A nanobody against a Halolamina NAD kinase

The surface covered by this nanobody was a patchwork of helices, strands and loops, where acidic side chains lay alongside aromatic rings and small residues. It belonged to our target, a putative inorganic polyphosphate/ATP-NAD kinase from Halolamina. All the structures and binding effects I describe were computed by a predictive model, and none was measured at the bench.

The target sequence: MTQSTPISRVSLRGADADLAPLSLDDDDPDAVVAVGADAVEAAALADADRPILAVDADDGRHGTTRDRLADAAAALAAGSYRRVSHPVIGVAVEGERVGRAVFDATLMTSEPARISEYALVATAERLFDVRADGVVVSTPLGSAGYGRAAGGPIVAPGGGLSVVPVAPFSTRASPWVVPGPLSLQVERDEGAVSLFLDGEQRRQLGPAEPVEISVVDEFTCLRPLVAGSPELEKH

The starting nanobody: QLQLVESGGGLVQAGGSMRLSCAASGSIKRSLMGWHRQAPGKQRELVAAIWQQKGEYDDSVKGRFTISRDNTKNTVYLQMNSLKVEDTAVYYCARLNLQTYEVDYWGQGTQVTVSS

Computed backbone of the complex, before any changes:
Amino acid sequence: MTQSTPISRVSLRGADADLAPLSLDDDDPDAVVAVGADAVEAAALADADRPILAVDADDGRHGTTRDRLADAAAALAAGSYRRVSHPVIGVAVEGERVGRAVFDATLMTSEPARISEYALVATAERLFDVRADGVVVSTPLGSAGYGRAAGGPIVAPGGGLSVVPVAPFSTRASPWVVPGPLSLQVERDEGAVSLFLDGEQRRQLGPAEPVEISVVDEFTCLRPLVAGSPELEKH
Amino acid sequence: QLQLVESGGGLVQAGGSMRLSCAASGSIKRSLMGWHRQAPGKQRELVAAIWQQKGEYDDSVKGRFTISRDNTKNTVYLQMNSLKVEDTAVYYCARLNLQTYEVDYWGQGTQVTVSS
């Protein structure tokens, strides 16, 4: 008995889509159908009290893909879905808020052939100090993106934030998963370092400017329960 | 569903420079983007790839080619300097899978011809 309240009316962001049997309603939707990572980001940051069906935001792990959208829409209409909470991270530099992200925050040297030294502090403990091209901090929603490409884990919702060095100089550097809050600090002997939120450059960092990252909000993704999903596989 | 359209190709003398552009129909700010090329009679090969602002290059073009992007214009660039006759090829813009580097979407290609 995994029936949820049926979804009937949706707003659509990001691209056109055939949403039958769901109806479009921009005034009072039950949920937002967000096509693409940018649409998911915008919907999650603009209106946190509407659940989101994420379409093509990743490999469909947290929502669906365009190829499976018809089955997902039918599942939502039948109340055959789960609600899954996802964190929004907030980022501040020296106490000044820079912005929020739903997928990842990345520190990256922008100069060719230069690497910098990054320190991770969480739980009042310095967890690593590594020379690398950068560091990526990912939410569960974003963990299948850049963090995974850099060698980090996919993180299940509720599992925390992954922190992954990008191309570290030492093979002893390990990724971490921490609940937050956490701090990243760029040490000396580096080129210019930029801070990216969800792939968009927000700020250039100087030496010894701590970057504080914490969970500051949440939003709901809808997980359709369709054939081939882990929740619907035979037992 | 992502469309990629290359421009900027043409004829150039050896030692010259050329800049290719790739306009995407949607956001690429979270995408691994690349340029491939296919010389006559050869297989298509990856020339350069870019993740955020970090470029990676095939050894044959390192130091001569620079990949870059402008996410506000959904555009990827390939600056090609010190061109050689062996750089003659059709150049393709691509979006790559982050893990496998297999191509998810191809552009239609633009011809670059380097004359001696």

I have numbered each chain sequentially, without an antibody numbering scheme. The binder met the target through its three loops: CDR1 with Ser27, Lys29 and Arg30, CDR2 with Trp51 through Lys54, and CDR3 with Leu98 and Gln99. Each step edited the best design so far, which I call the baseline, and was compared with it.

We began in CDR1 with S27R. The binder's serine had rested against the target's Asp38 and made a hydrogen bond to it. The variant ranked lower and was set aside. It could not be placed on the target with confidence, so there were no new contacts to read. Arginine beside an aspartate sounds attractive, but this spot may have had room only for a short hydrogen-bonding group.

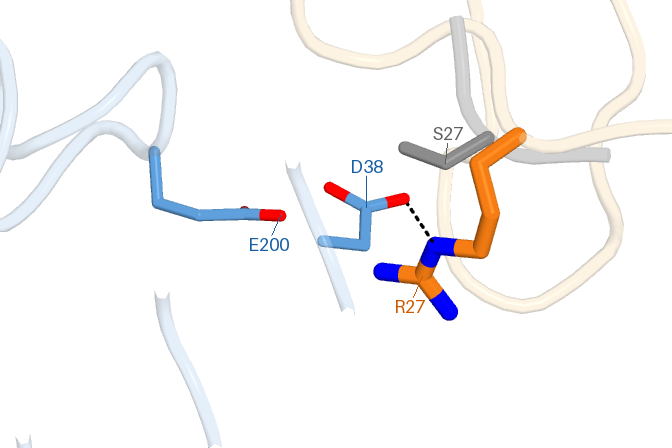
S27R near target Asp38 and Glu200, with the old side chain in gray, the new one in orange and the target's residues in blue. In every panel, a dashed line is a polar contact in that particular model; the text follows the consensus of the predictions, so the two can differ.

The second step, S27F, replaced the same partner of target Asp38 with an aromatic ring. This too scored below the baseline, and its position on the target was uncertain. Phenylalanine and arginine both add bulk and remove the hydroxyl, which suggested that the serine's size, its hydrogen bond or both mattered.

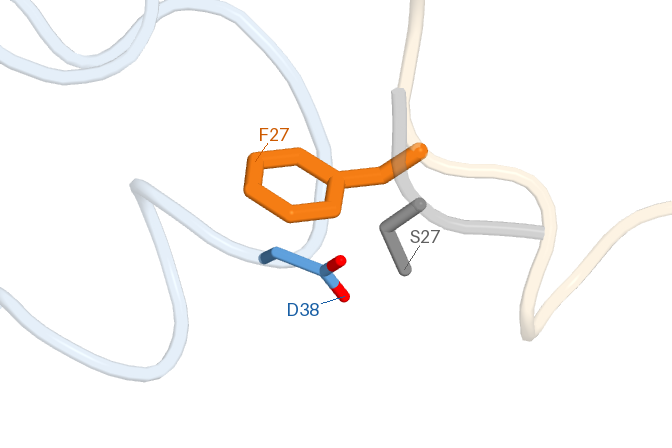
S27F beside target Asp38.

Next came R30Y. The binder's Arg30 had lain against the target's Ala37, Phe103 and Asp198. Predicted affinity fell, and the arginine stayed. No dependable arrangement of the complex emerged, so I could only infer that a rigid, neutral ring was a poor substitute for a flexible, positive chain near an acidic residue.

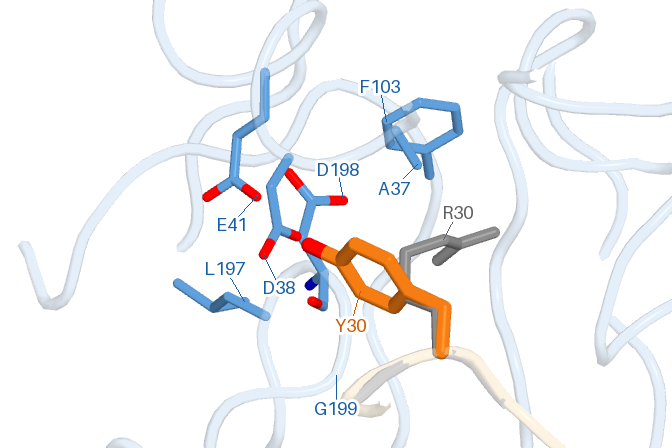
R30Y laid onto the baseline's pose, among target residues including Ala37, Phe103 and Asp198.

Step four was K29L, at a binder lysine that formed salt bridges with the target's Glu41 and Glu200 and touched Gly199. The leucine variant ranked lower, with no reliable binding geometry. Leucine offers hydrocarbon surface but no charge, so losing the pairing with the glutamates was the likely cost.

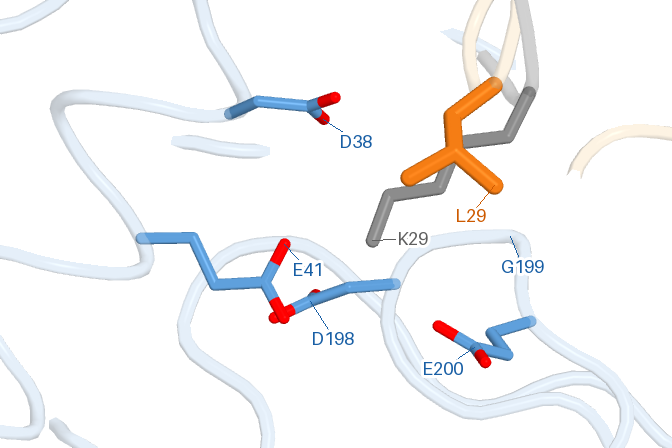
K29L superimposed on the baseline's pose, near target Glu41, Gly199 and Glu200.

The fifth step combined R30F with Q99Y. Binder Arg30 had contacted the target's Ala37, Phe103 and Asp198, while Gln99 in CDR3 leaned on the target's Arg148. The pair scored below the baseline and was dropped. Its placement was too uncertain to interpret. Another ring at position 30 echoed the tyrosine result, although either edit could have been responsible.

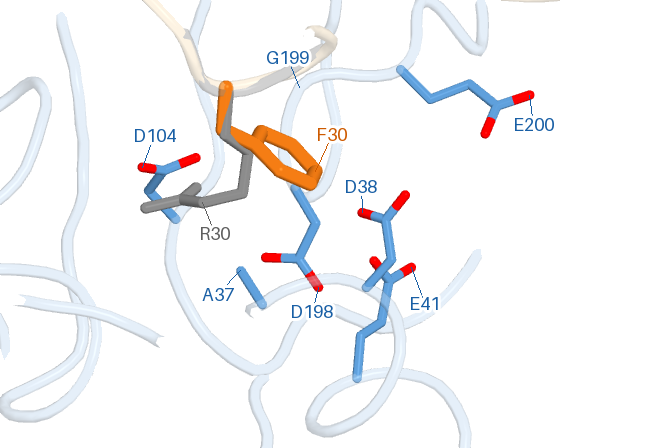
R30F laid onto the baseline's pose, with target Ala37, Asp38, Glu41 and Asp198.

In step six, K29L was paired with L98F. The lysine had bridged to target Glu41 and Glu200, and the binder's Leu98 had sat against target Gly145. Predicted affinity fell, and the model gave no trustworthy view of the interface. Since K29L had already ranked lower alone, this said little about phenylalanine at position 98.

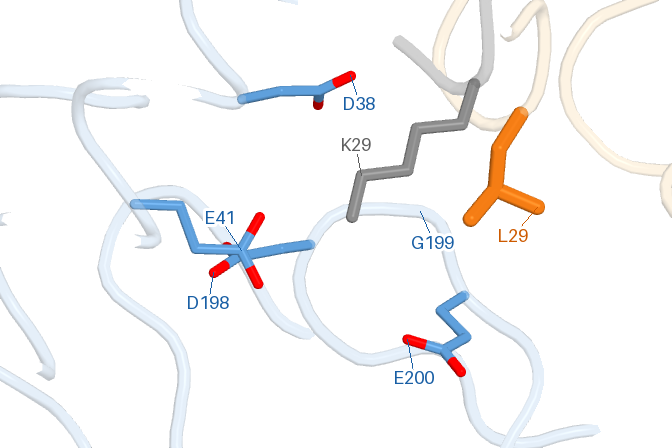
K29L with target Asp38, Glu41, Asp198, Gly199 and Glu200.

Step seven took us to CDR2 with W51S. The binder's tryptophan had both packed against and hydrogen-bonded to the target's Tyr146. Serine ranked lower, and the baseline stood. The new contacts could not be established, but so small a side chain probably gave up the broad face that had met the tyrosine.

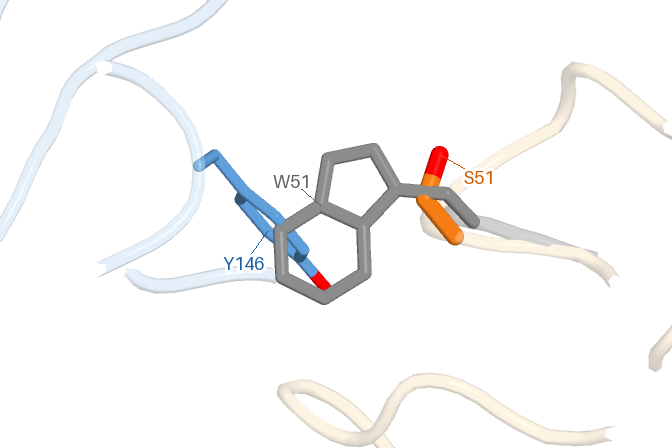
W51S next to target Tyr146.

The eighth step made R30E and K54R together. Binder Arg30 had touched target Ala37, Phe103 and Asp198, and binder Lys54 had formed a salt bridge with target Asp133. The result scored below the baseline, without a convincing bound arrangement. K54R preserved a positive charge, whereas R30E put a negative one near target acids. I suspected repulsion at position 30, though neither edit was tested alone.

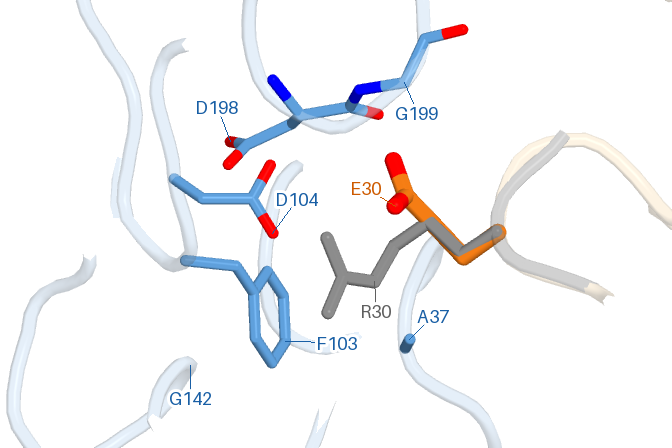
R30E overlaid on the baseline's pose, near target Ala37, Phe103, Asp104 and Asp198.

Step nine joined K29R to Q99W. The binder's lysine had paired with target Glu41 and Glu200, and its glutamine had rested on target Arg148. Predicted affinity fell, leaving the starting design as the baseline. Where this variant sat was unclear. Arginine kept the charge, making tryptophan the more drastic change, but this step could not separate their effects.

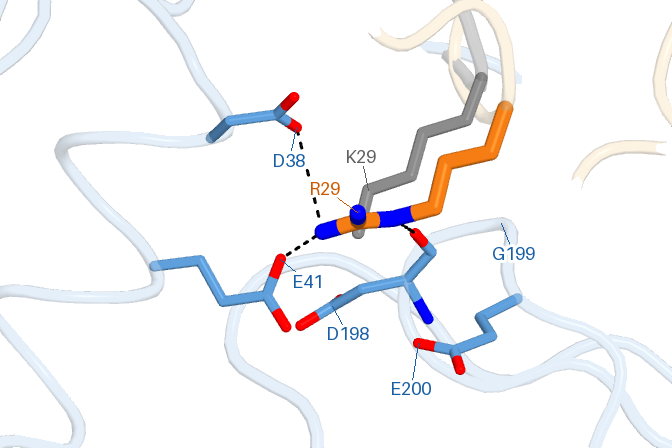
K29R among target Asp38, Glu41, Asp198, Gly199 and Glu200.

Step ten was Q52L in CDR2, where the glutamine had lain against Thr106 and Phe196, both on strands of the target. This variant ranked far higher and became the baseline. Leucine kept those neighbors and also reached the target's Met108, Tyr146 and Gly199. The surroundings were largely nonpolar, and burying an amide without a hydrogen-bond partner is costly. A branched hydrocarbon probably filled the space more comfortably.

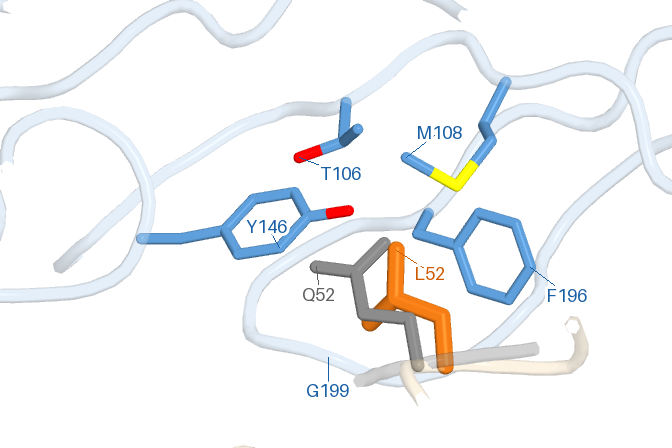
Q52L with target Thr106, Met108, Tyr146, Phe196 and Gly199.

With Leu52 carried forward, step eleven made Q99W alone. In this baseline, the binder's Gln99 sat against Ala149 on a target helix. The variant scored below the baseline, so glutamine was retained. Tryptophan found no consistent contact with the target. Apparently the large ring could not settle where the slimmer glutamine had, and its extra surface went unused.

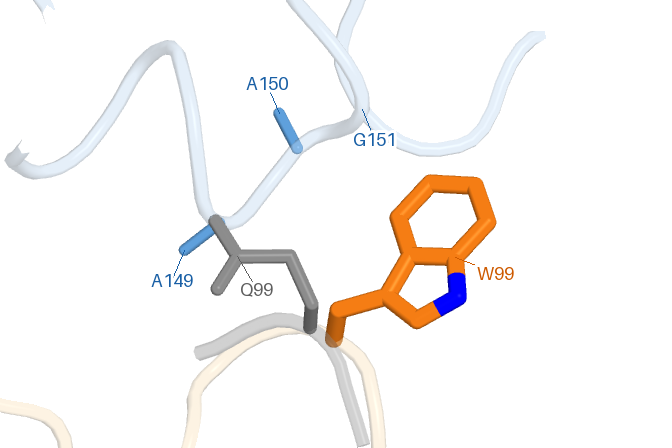
Q99W, with the old binder laid onto the new pose, near target Ala149, Ala150 and Gly151.

The twelfth step was R30H, at a binder arginine that now contacted target Phe103 and Asp198. Predicted affinity fell sharply, and the edit was discarded. Yet histidine kept those contacts, touched target Ala37 and hydrogen-bonded to target Asp38, so the contacts alone did not explain the drop. One possibility was charge, since histidine is mostly neutral and this neighborhood was acidic. That reading also fitted the variants with tyrosine, phenylalanine and glutamate here.

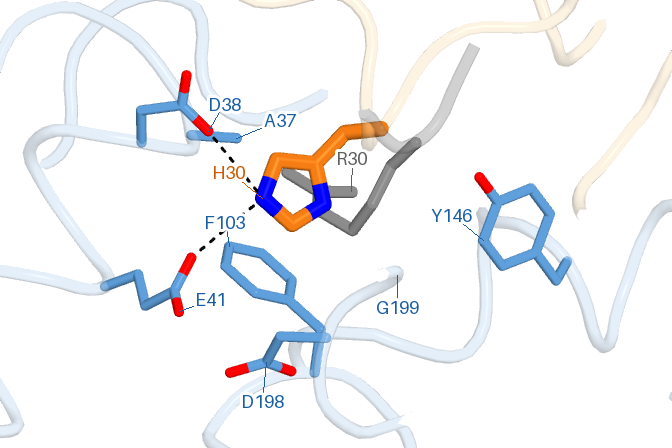
R30H among target residues including Ala37, Asp38, Phe103 and Asp198.

Step thirteen combined R30K and Q53I. Binder Arg30 lay against target Phe103 and Asp198, while binder Gln53 touched target Ser110 and Phe196 and hydrogen-bonded to Ser194. The pair scored above the baseline, and both edits were kept. Lys30 preserved the arginine's packing, added target Ala37 and formed salt bridges with Asp38 and Glu41. Ile53 lost the hydrogen bond but contacted target Met108 as well as Ser110 and Phe196. Better charge pairing, broader nonpolar packing or both could have accounted for the gain.

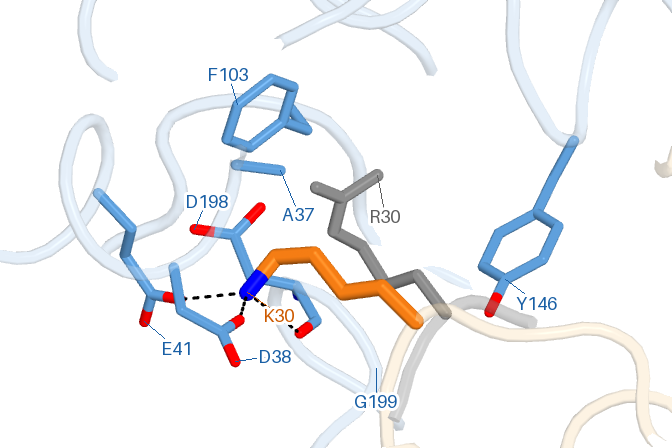
R30K with target Ala37, Asp38, Glu41, Phe103 and Asp198.

In step fourteen the edits were I53L and K54M. The binder's isoleucine had contacted target Met108, Ser110 and Phe196, and its lysine had lain against target Asp133 in a salt bridge. This design ranked lower, and neither edit was carried on. Leu53 held on to Ser110 and Phe196 but lost Met108, while Met54 touched Met108 in place of Asp133. The missing salt bridge was a plausible cause, though the altered branching at position 53 may have contributed.

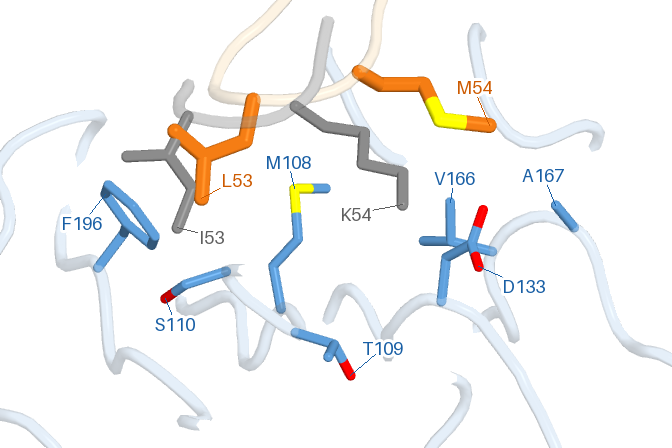
I53L and K54M near target Met108, Ser110, Asp133 and Phe196.

Step fifteen paired K29R with W51Y. Binder Lys29 had formed salt bridges with target Glu41 and Glu200, and binder Trp51 had rested on target Tyr146. Predicted affinity rose, and both edits entered the baseline. Arg29 bridged to target Asp38 and Glu41 and hydrogen-bonded to the backbone of Asp198, while Tyr51 maintained the contact with Tyr146. Over in CDR3, Gln99 gained a hydrogen bond to the backbone of target Ala149. Keeping a positive charge and a ring while adjusting their shapes seemed to improve the fit, but neither edit could be credited alone. In hindsight, Q99W was the likelier liability in step nine.

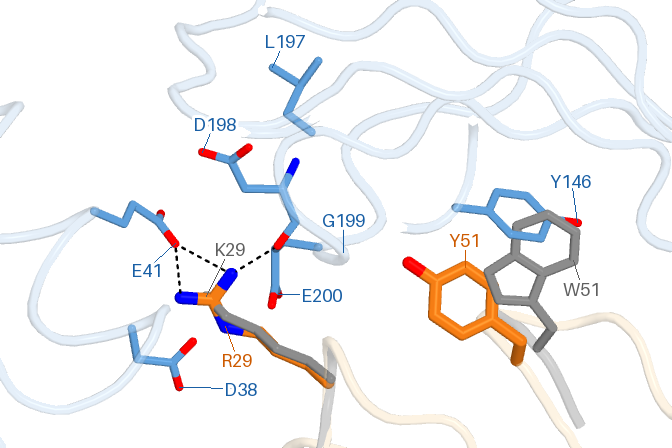
K29R and W51Y with target Asp38, Glu41, Tyr146, Asp198 and Glu200.

That design was the best of the series. Carrying K29R, R30K, W51Y, Q52L and Q53I, it ranked far higher than the start, and its interface was predicted with confidence.

Its sequence: QLQLVESGGGLVQAGGSMRLSCAASGSIRKSLMGWHRQAPGKQRELVAAIYLIKGEYDDSVKGRFTISRDNTKNTVYLQMNSLKVEDTAVYYCARLNLQTYEVDYWGQGTQVTVSS

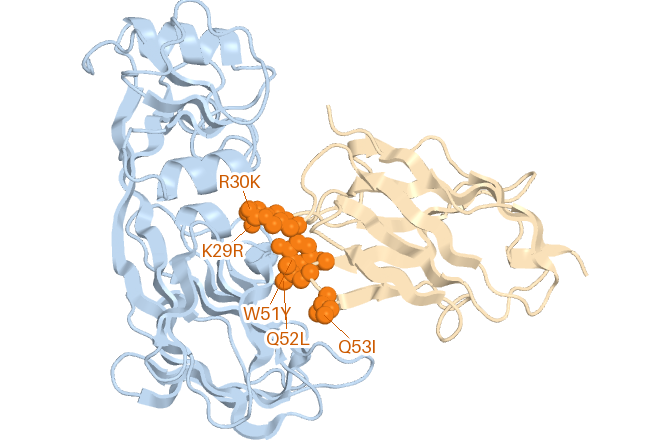
The whole final complex, with the target in pale blue, the binder in pale orange and the side chains that differ from the start as orange spheres.

So what did this target want from a binder? In CDR1, the predictions favored flexible positive side chains, with Arg29 and Lys30 facing the target's Asp38 and Glu41, and a small Ser27 hydrogen-bonding to Asp38. In CDR2, they favored nonpolar packing over the target's Met108 and Phe196. Leu52 had the clearest support, having given a large predicted gain alone, while Ile53 arrived as part of a pair. On either side, the best design had an aromatic ring at position 51 against target Tyr146 and a lysine at 54 paired with target Asp133. In CDR3, it kept Leu98 against target Gly145, Tyr146 and Ala149, with Gln99 hydrogen-bonding to the nearby target backbone.

The predictions argued against bulk at binder position 27, neutral or negative replacements at 30, loss of the charge at 29, a tiny residue at 51 and a large ring at 99. More tentatively, because it was tried only in a pair, they also argued against giving up the charge at 54.